A binder at this site on YjbR, a protein from Actinomycetes, faced a mixed chemical problem: nonpolar and aromatic side chains lay along a set of strands, with several arginines and acidic residues close by. Covering such a surface means displacing water from greasy groups without stranding charged ones. All structures and binding outcomes described here were computed predictions, and none was measured.

The target sequence was: MAVIEDVRALGTGLERSYQVYVRGRLRFRVGQIVYVGFSLDETVMGFAFPKEERAALVASEPHKFQLPSASELRFNWVHAELAALDPAEARELVVDAWRMVVPKKLSRAYDLAHPHGPG

The starting binder was a nanobody (VHH): EVQLVESGGGVVQPGGSLRLSCAASGFILAYYEMYWYRQAAGIERELIATISARGVTYYVDSVKGRFTISRDNSENTMYLQMNSLRAEDTGLYYCARYEDIFSDDAYWGQGTLVTVSS

Modelled complex:
Amino acid sequence: MAVIEDVRALGTGLERSYQVYVRGRLRFRVGQIVYVGFSLDETVMGFAFPKEERAALVASEPHKFQLPSASELRFNWVHAELAALDPAEARELVVDAWRMVVPKKLSRAYDLAHPHGPG
Amino acid sequence: EVQLVESGGGVVQPGGSLRLSCAASGFILAYYEMYWYRQAAGIERELIATISARGVTYYVDSVKGRFTISRDNSENTMYLQMNSLRAEDTGLYYCARYEDIFSDDAYWGQGTLVTVSS
């Protein structure tokens, strides 16, 4: 099962990515775009995910994934329970979220450098 | 309609104690992460304490060990117990709830004034 320490290093390791704390909560950003965030108790990870696909994701694994609140449904965003994920799964979700917020050139450069995923 | 009403503020001497209340209506308080902020004159509103829906608490360093956040779900009310009060704790105290745990949009109360003076 995953914990925040399994993904923390990606928040500064991915190209253009940096970390900030908002209300005691860790966020990963590219520019002004938050693409990963964590609950205060660090048990829930929010991450960028296509809004057209997330209902299917939640339905397929409802113990892992949850929809955001109604007011946040307009954003490409979904929640995951970290403890329900494998560490490798959690890292791939973070990299996929990052791919959504960087130019395709950077995403492709990452893929060439990491042919077996983020590890 | 979401509403938050703070109460329990007052004037207290240094070293004294106060208990603030935040009465919630329009939502079930226990399902949301709840926040206490304070605002001293001339300063931006600052976060001081948070309680998660699961009851996990967070405190900024300046209040750790002196303040305790809690809630009574049967009363739909959150509390802030403030002990060992200092002059720098003087300010307007607000409770808040955000739209979602990752949202920057919040509902605020009107605040309750705490004055610590000798």

Residues are numbered sequentially along each chain. In the starting model, CDR3 laid Ile101 and Phe102 against the target's strands, while binder Glu33, Arg54 and Asp104 formed salt bridges with target Arg25, Glu81 and Arg23, respectively. Each candidate was compared with the parent, the best design up to that point.

Mutating Phe102 to Leu in CDR3 was predicted to impair binding. The ring had rested against target Gly37, Phe38, Val44, Gly46, Trp77 and His79. Glycines leave room on a strand's surface, and leucine may have filled it less well, although the candidate could not be placed reliably.

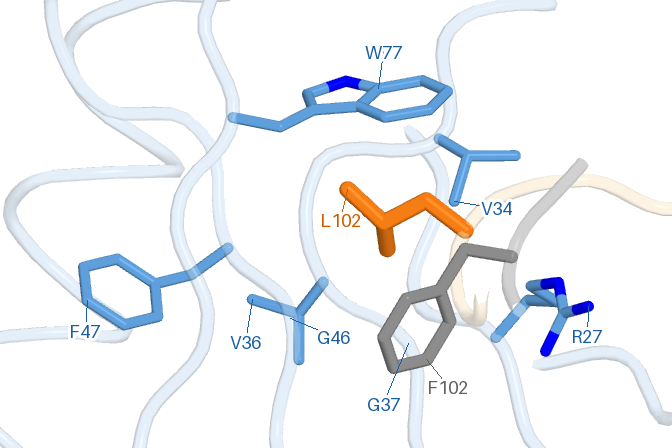
Phe102 to Leu is shown near target Gly37, Gly46 and Trp77, with the old side chain gray, the new one orange and target residues blue. Each close-up shows one of several predicted models, with close polar atoms joined by dashes; the discussion ignores those that don't recur across predictions.

Glu33 to Tyr in CDR1, together with Tyr98 to Leu in CDR3, impaired predicted binding. The pair removed the acid that met target Arg25 and the ring that lay against Arg23, both natural partners for arginine. No dependable structure emerged, and the two effects could not be separated.

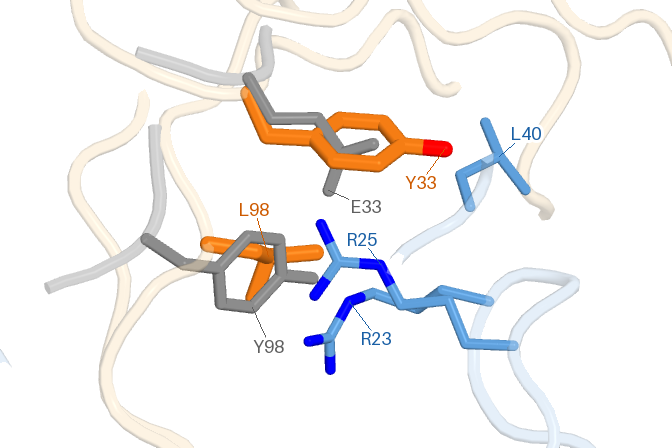
Glu33 to Tyr and Tyr98 to Leu are overlaid on the parent's pose beside target Arg23, Arg25 and Leu40.

With Tyr35 to Ala in CDR1, predicted binding was about unchanged, and the parent was kept. The tyrosine had touched target Arg23 and hydrogen-bonded to Arg25. Those contacts seemed dispensable, though the alanine candidate's position on the target was uncertain.

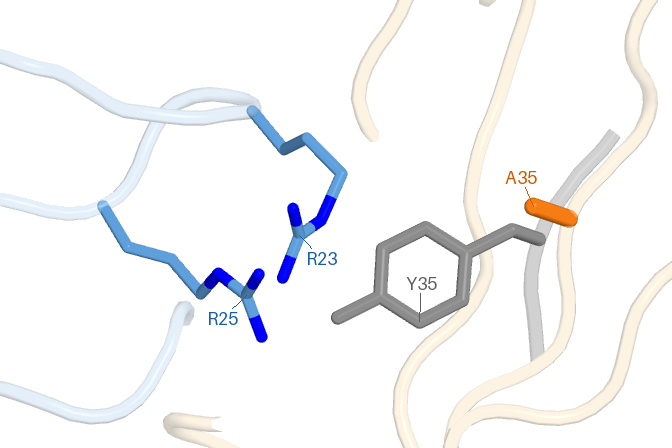
Binder Tyr35 to Ala is shown with target Arg23 and Arg25.

Ser103 to Asp in CDR3 was predicted to impair binding. Serine had bonded to target Arg23 through the backbone, which aspartate could in principle also do. The added charge may have been poorly accommodated, but there was no trustworthy pose to confirm this.

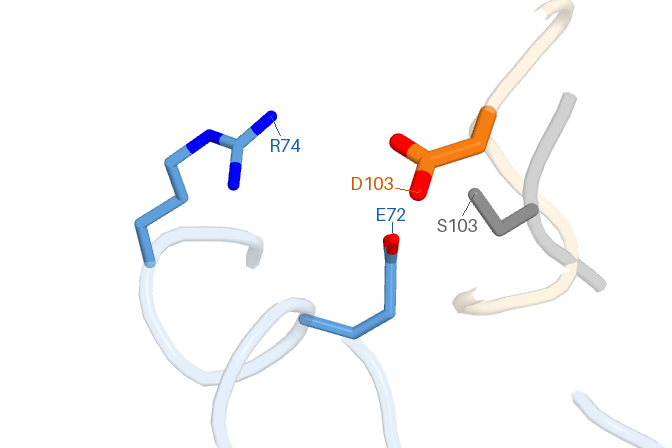
Ser103 to Asp is overlaid on the parent's pose near target Glu72 and Arg74.

Changing binder Tyr35 to Gln impaired binding in the model and left the geometry unresolved. Loss of the ring's contacts with target Arg23 and Arg25 was not a sufficient explanation, since alanine had been tolerated. The amide perhaps carried its own cost, such as burial without a partner.

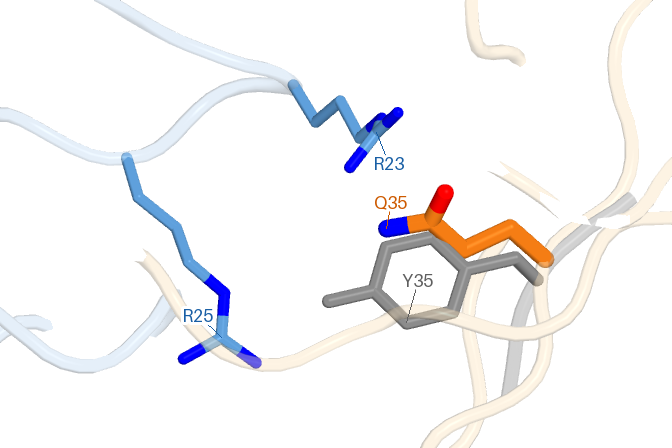
Binder Tyr35 to Gln appears beside target Arg23 and Arg25.

The charge reversal Glu99 to Lys in CDR3 was predicted to improve binding. Lysine kept the backbone hydrogen bond to target Ser69, gave up glutamate's contacts with Ser71 and lay against Glu72. A positive side chain probably suited that acidic neighbour better, although no salt bridge was seen. Elsewhere, binder Tyr37 and Tyr98 gained contacts with target Arg23 and Arg25, respectively, and Ile101 gained a backbone bond to Arg27. Binder Glu33 and Tyr35 lost their polar links to Arg25, and Val56 left target Asp41. This candidate became the parent.

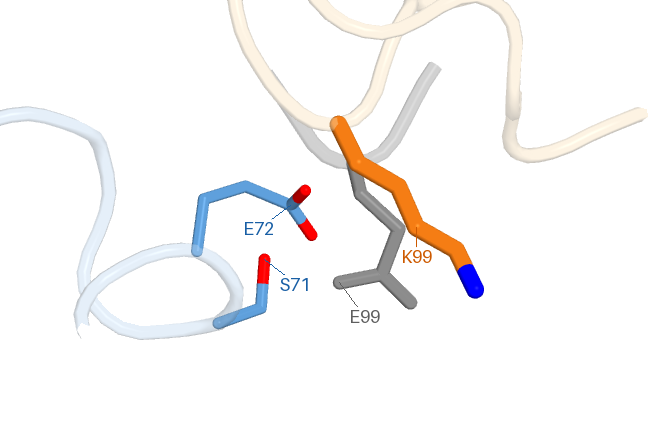
Glu99 to Lys is shown with target Ser71 and Glu72.

On its own, Glu33 to Tyr greatly impaired predicted binding. In the new parent, Glu33 sat against target Ser39 and Leu40 and hydrogen-bonded to the backbone of Leu40 and Asp41, despite the latter's like charge. The candidate had no reliable placement, but a bulky ring was unlikely to reproduce the carboxylate's hold on that loop.

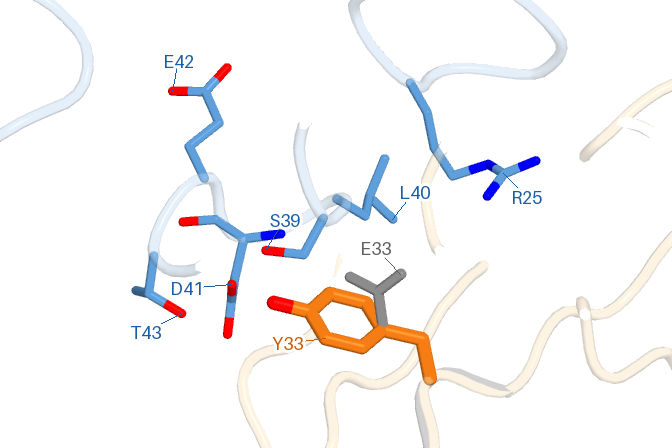
Glu33 to Tyr is overlaid on the parent's pose by target Ser39, Leu40 and Asp41.

The model predicted that Ile101 to Asn in CDR3 would impair binding. Isoleucine had covered target Ser39, Val44 and His79 while its backbone bonded to Arg25 and Arg27. Asparagine is similar in size but polar, so lost nonpolar packing was a plausible cause, though its own contacts remained uncertain.

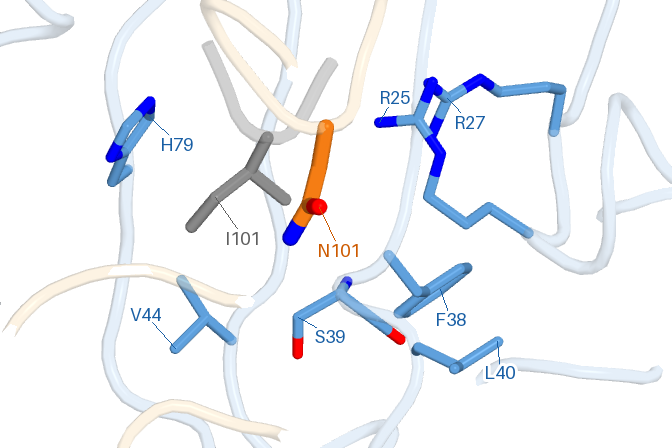
Ile101 to Asn is overlaid on the parent's pose among target Phe38, Ser39, Val44 and His79.

Asp104 to Asn in CDR3 made little difference to predicted binding and was not carried forward. Aspartate's contacts, including salt bridges with target Arg25 and Arg27, gave way to a hydrogen bond with Arg23. Binder Glu33 meanwhile moved from target Asp41 back to Arg25, which may have compensated, although Arg54 lost its bridge to target Glu81.

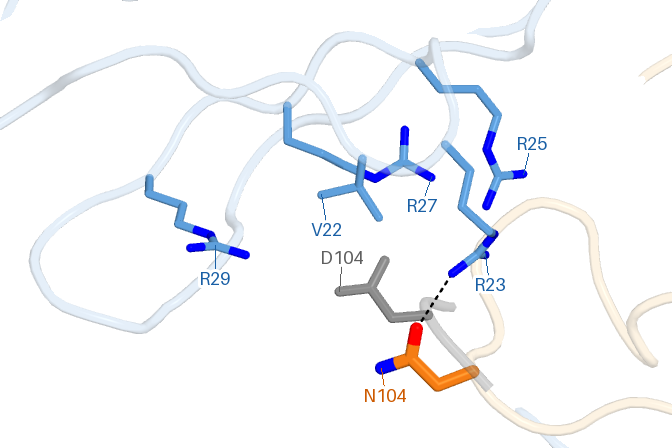
Asp104 to Asn is shown with target Arg23, Arg25, Arg27 and Arg29.

Combining Glu33 to Asp with Phe102 to Met was predicted to improve binding greatly. The shorter acid kept the hydrogen bond to the backbone of target Leu40 and no longer crowded the charge of Asp41. Where the parent's Phe102 had touched only target Gly37 and Gly46, flexible methionine reached the target's Val34, Tyr35, Val36, Gly46, Phe47 and Trp77 and made a backbone bond to Arg27. Binder Ile101 also picked up target Phe38. Reduced repulsion, better nonpolar fit or both could have been responsible, and both mutations passed into the parent.

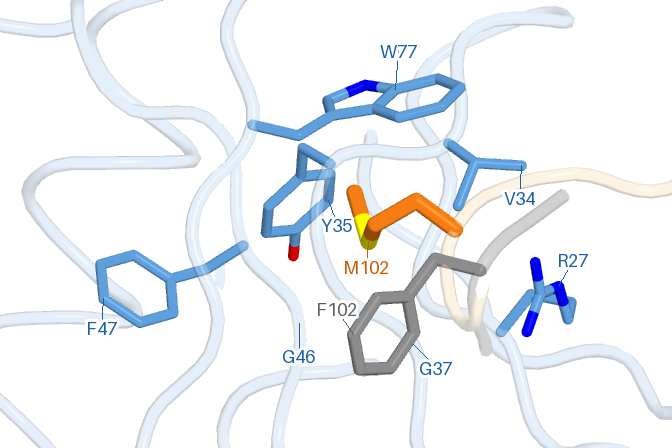
Phe102 to Met is shown among target Val34, Tyr35, Gly46, Phe47 and Trp77.

A candidate carrying Tyr98 to Glu and Met102 to Tyr had severely impaired predicted binding. The binder shifted, and Tyr102 touched target Val34 and Phe75 in place of methionine's broad patch, while Lys99 lost target Ser69 and Glu72. New salt bridges joined Glu98 to target Arg23 and Arg27, and Asp33 to Arg25, but apparently did not offset the losses. Neither mutation could be blamed alone.

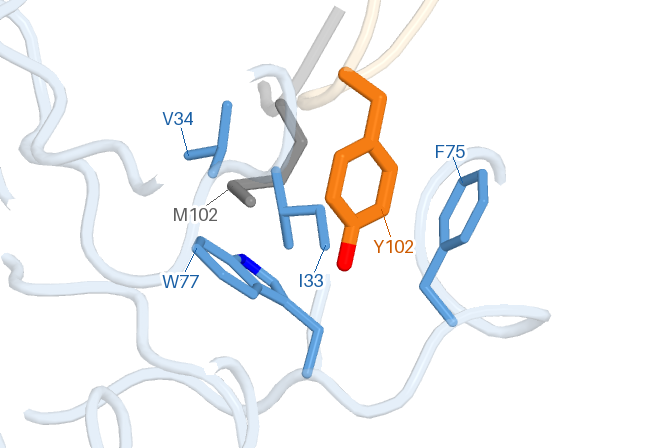
Met102 to Tyr is shown near target Val34, Phe75 and Trp77, with the parent laid onto the candidate's pose.

Asp33 to Asn sharply impaired binding in the prediction. Aspartate had touched target Leu40 and hydrogen-bonded to its backbone. Asparagine keeps the shape but loses the charge and swaps an acceptor oxygen for a donor group, suggesting that the carboxylate itself mattered. The new contacts could not be determined.

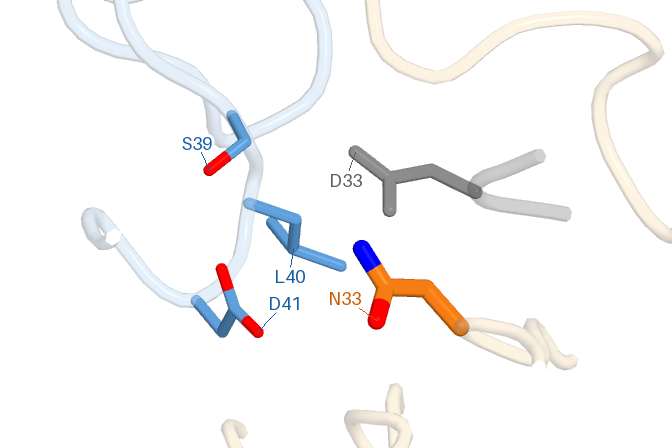
Asp33 to Asn appears beside target Ser39, Leu40 and Asp41.

In CDR2, Ser52 to Trp was predicted to impair binding by a wide margin. The small serine had sat against target Asp41, where an indole probably had no room, though the model did not settle on an arrangement.

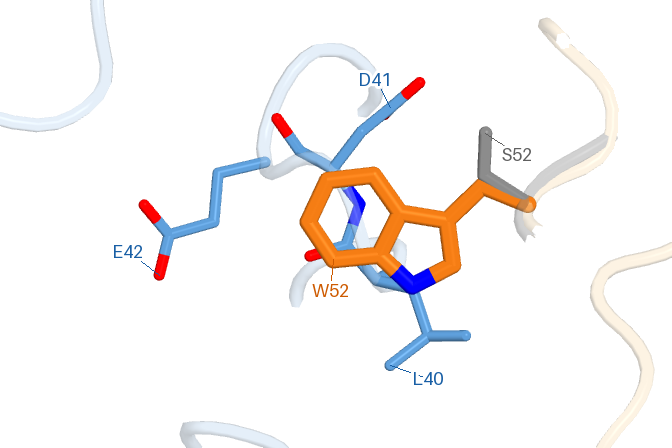
Ser52 to Trp is overlaid on the parent's pose near target Leu40, Asp41 and Glu42.

Tyr58 to Asn, also in CDR2, improved predicted binding and was carried forward. Neither residue held a steady contact with the target in this comparison. Binder Tyr35 regained its hydrogen bond to target Arg25, so the effect may have been indirect, but the contacts did not explain how.

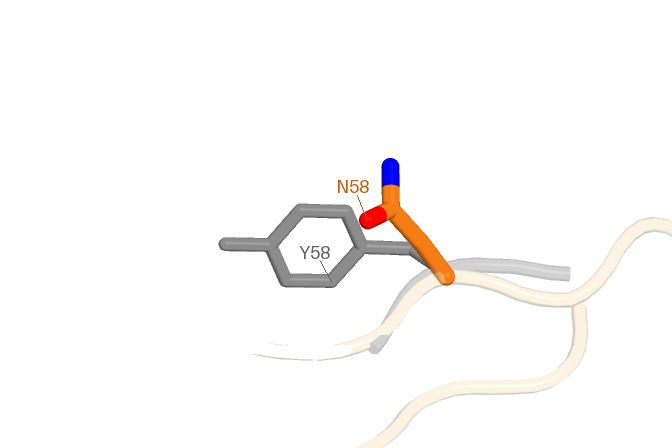
Tyr58 to Asn is shown with no target residue near enough to draw.

Pairing Asp100 to Gly with Met102 to Phe in CDR3 was predicted to impair binding heavily. Asp100 had hydrogen-bonded to target Ser69 and His79, made a backbone bond to Arg25 and nestled against Pro68, Glu72 and Trp77, whereas glycine only grazed the surface. Phe102 still met target Gly46 and Trp77 but covered Gly37 and Phe38 instead of Val34 through Val36 and Phe47. Lost hydrogen bonds, a looser loop and altered packing could each have contributed.

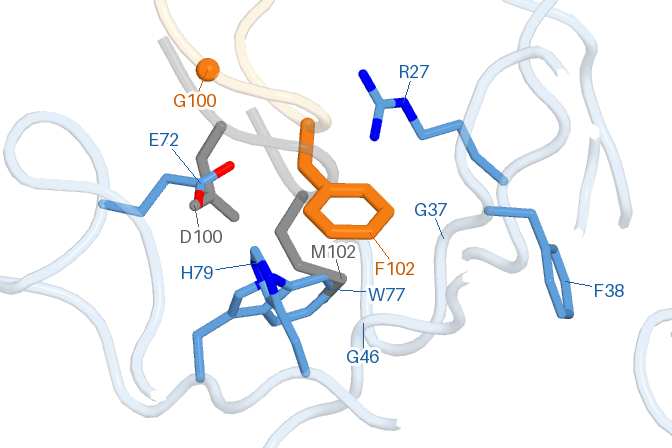
Asp100 to Gly and Met102 to Phe are shown with target Gly37, Glu72, Trp77 and His79.

Asp33 to Asn with Tyr35 to Met, both in CDR1, greatly impaired modelled binding and gave no credible pose. Both original residues had touched target Leu40, and the tyrosine had also bonded to Arg25. Since Asn33 alone had been very damaging, little could be concluded about methionine.

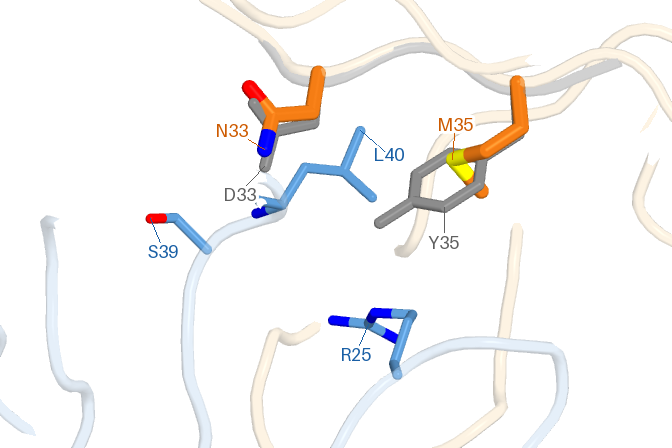
Asp33 to Asn and Tyr35 to Met are overlaid on the parent's pose near target Arg25, Ser39 and Leu40.

The best design overall carried Glu33 to Asp, Tyr58 to Asn, Glu99 to Lys and Phe102 to Met. It was predicted to bind far better than the starting nanobody, through a confidently modelled interface.

Its sequence was: EVQLVESGGGVVQPGGSLRLSCAASGFILAYYDMYWYRQAAGIERELIATISARGVTNYVDSVKGRFTISRDNSENTMYLQMNSLRAEDTGLYYCARYKDIMSDDAYWGQGTLVTVSS

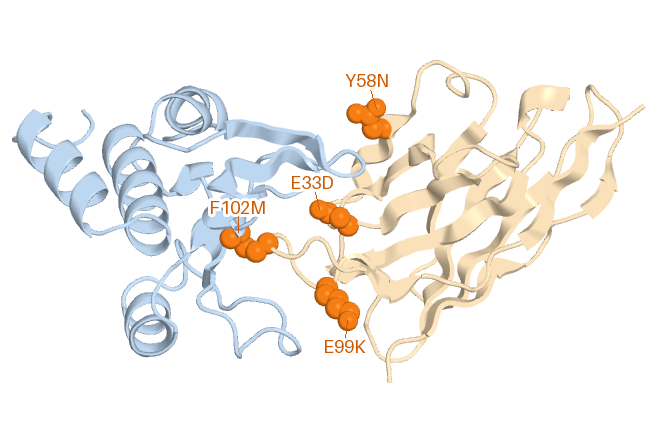
The whole final complex is shown with the target pale blue, the binder pale orange and the side chains that differ from the start as orange spheres.

The predictions favored an interface carried by CDR3, with nonpolar Ile101 and Met102 on the target's strands and the loop's backbone bonded to target Arg23, Arg25 and Arg27. Beside that core they favored lysine at binder position 99, next to target Glu72, and a short acid at 33, against the backbone of target Leu40, although Asp33 and Met102 earned their gain only as a pair. Binder Asp100 and Tyr98 looked worth keeping but were never changed alone. Asparagine was preferred to tyrosine at 58 for unclear reasons, while the ring at 35 and the charge at 104 were dispensable in earlier parents. The predictions argued against tyrosine or asparagine at 33, glutamine at 35, tryptophan at 52, asparagine at 101, leucine at 102 and aspartate at 103, and against trading nonpolar packing for extra salt bridges.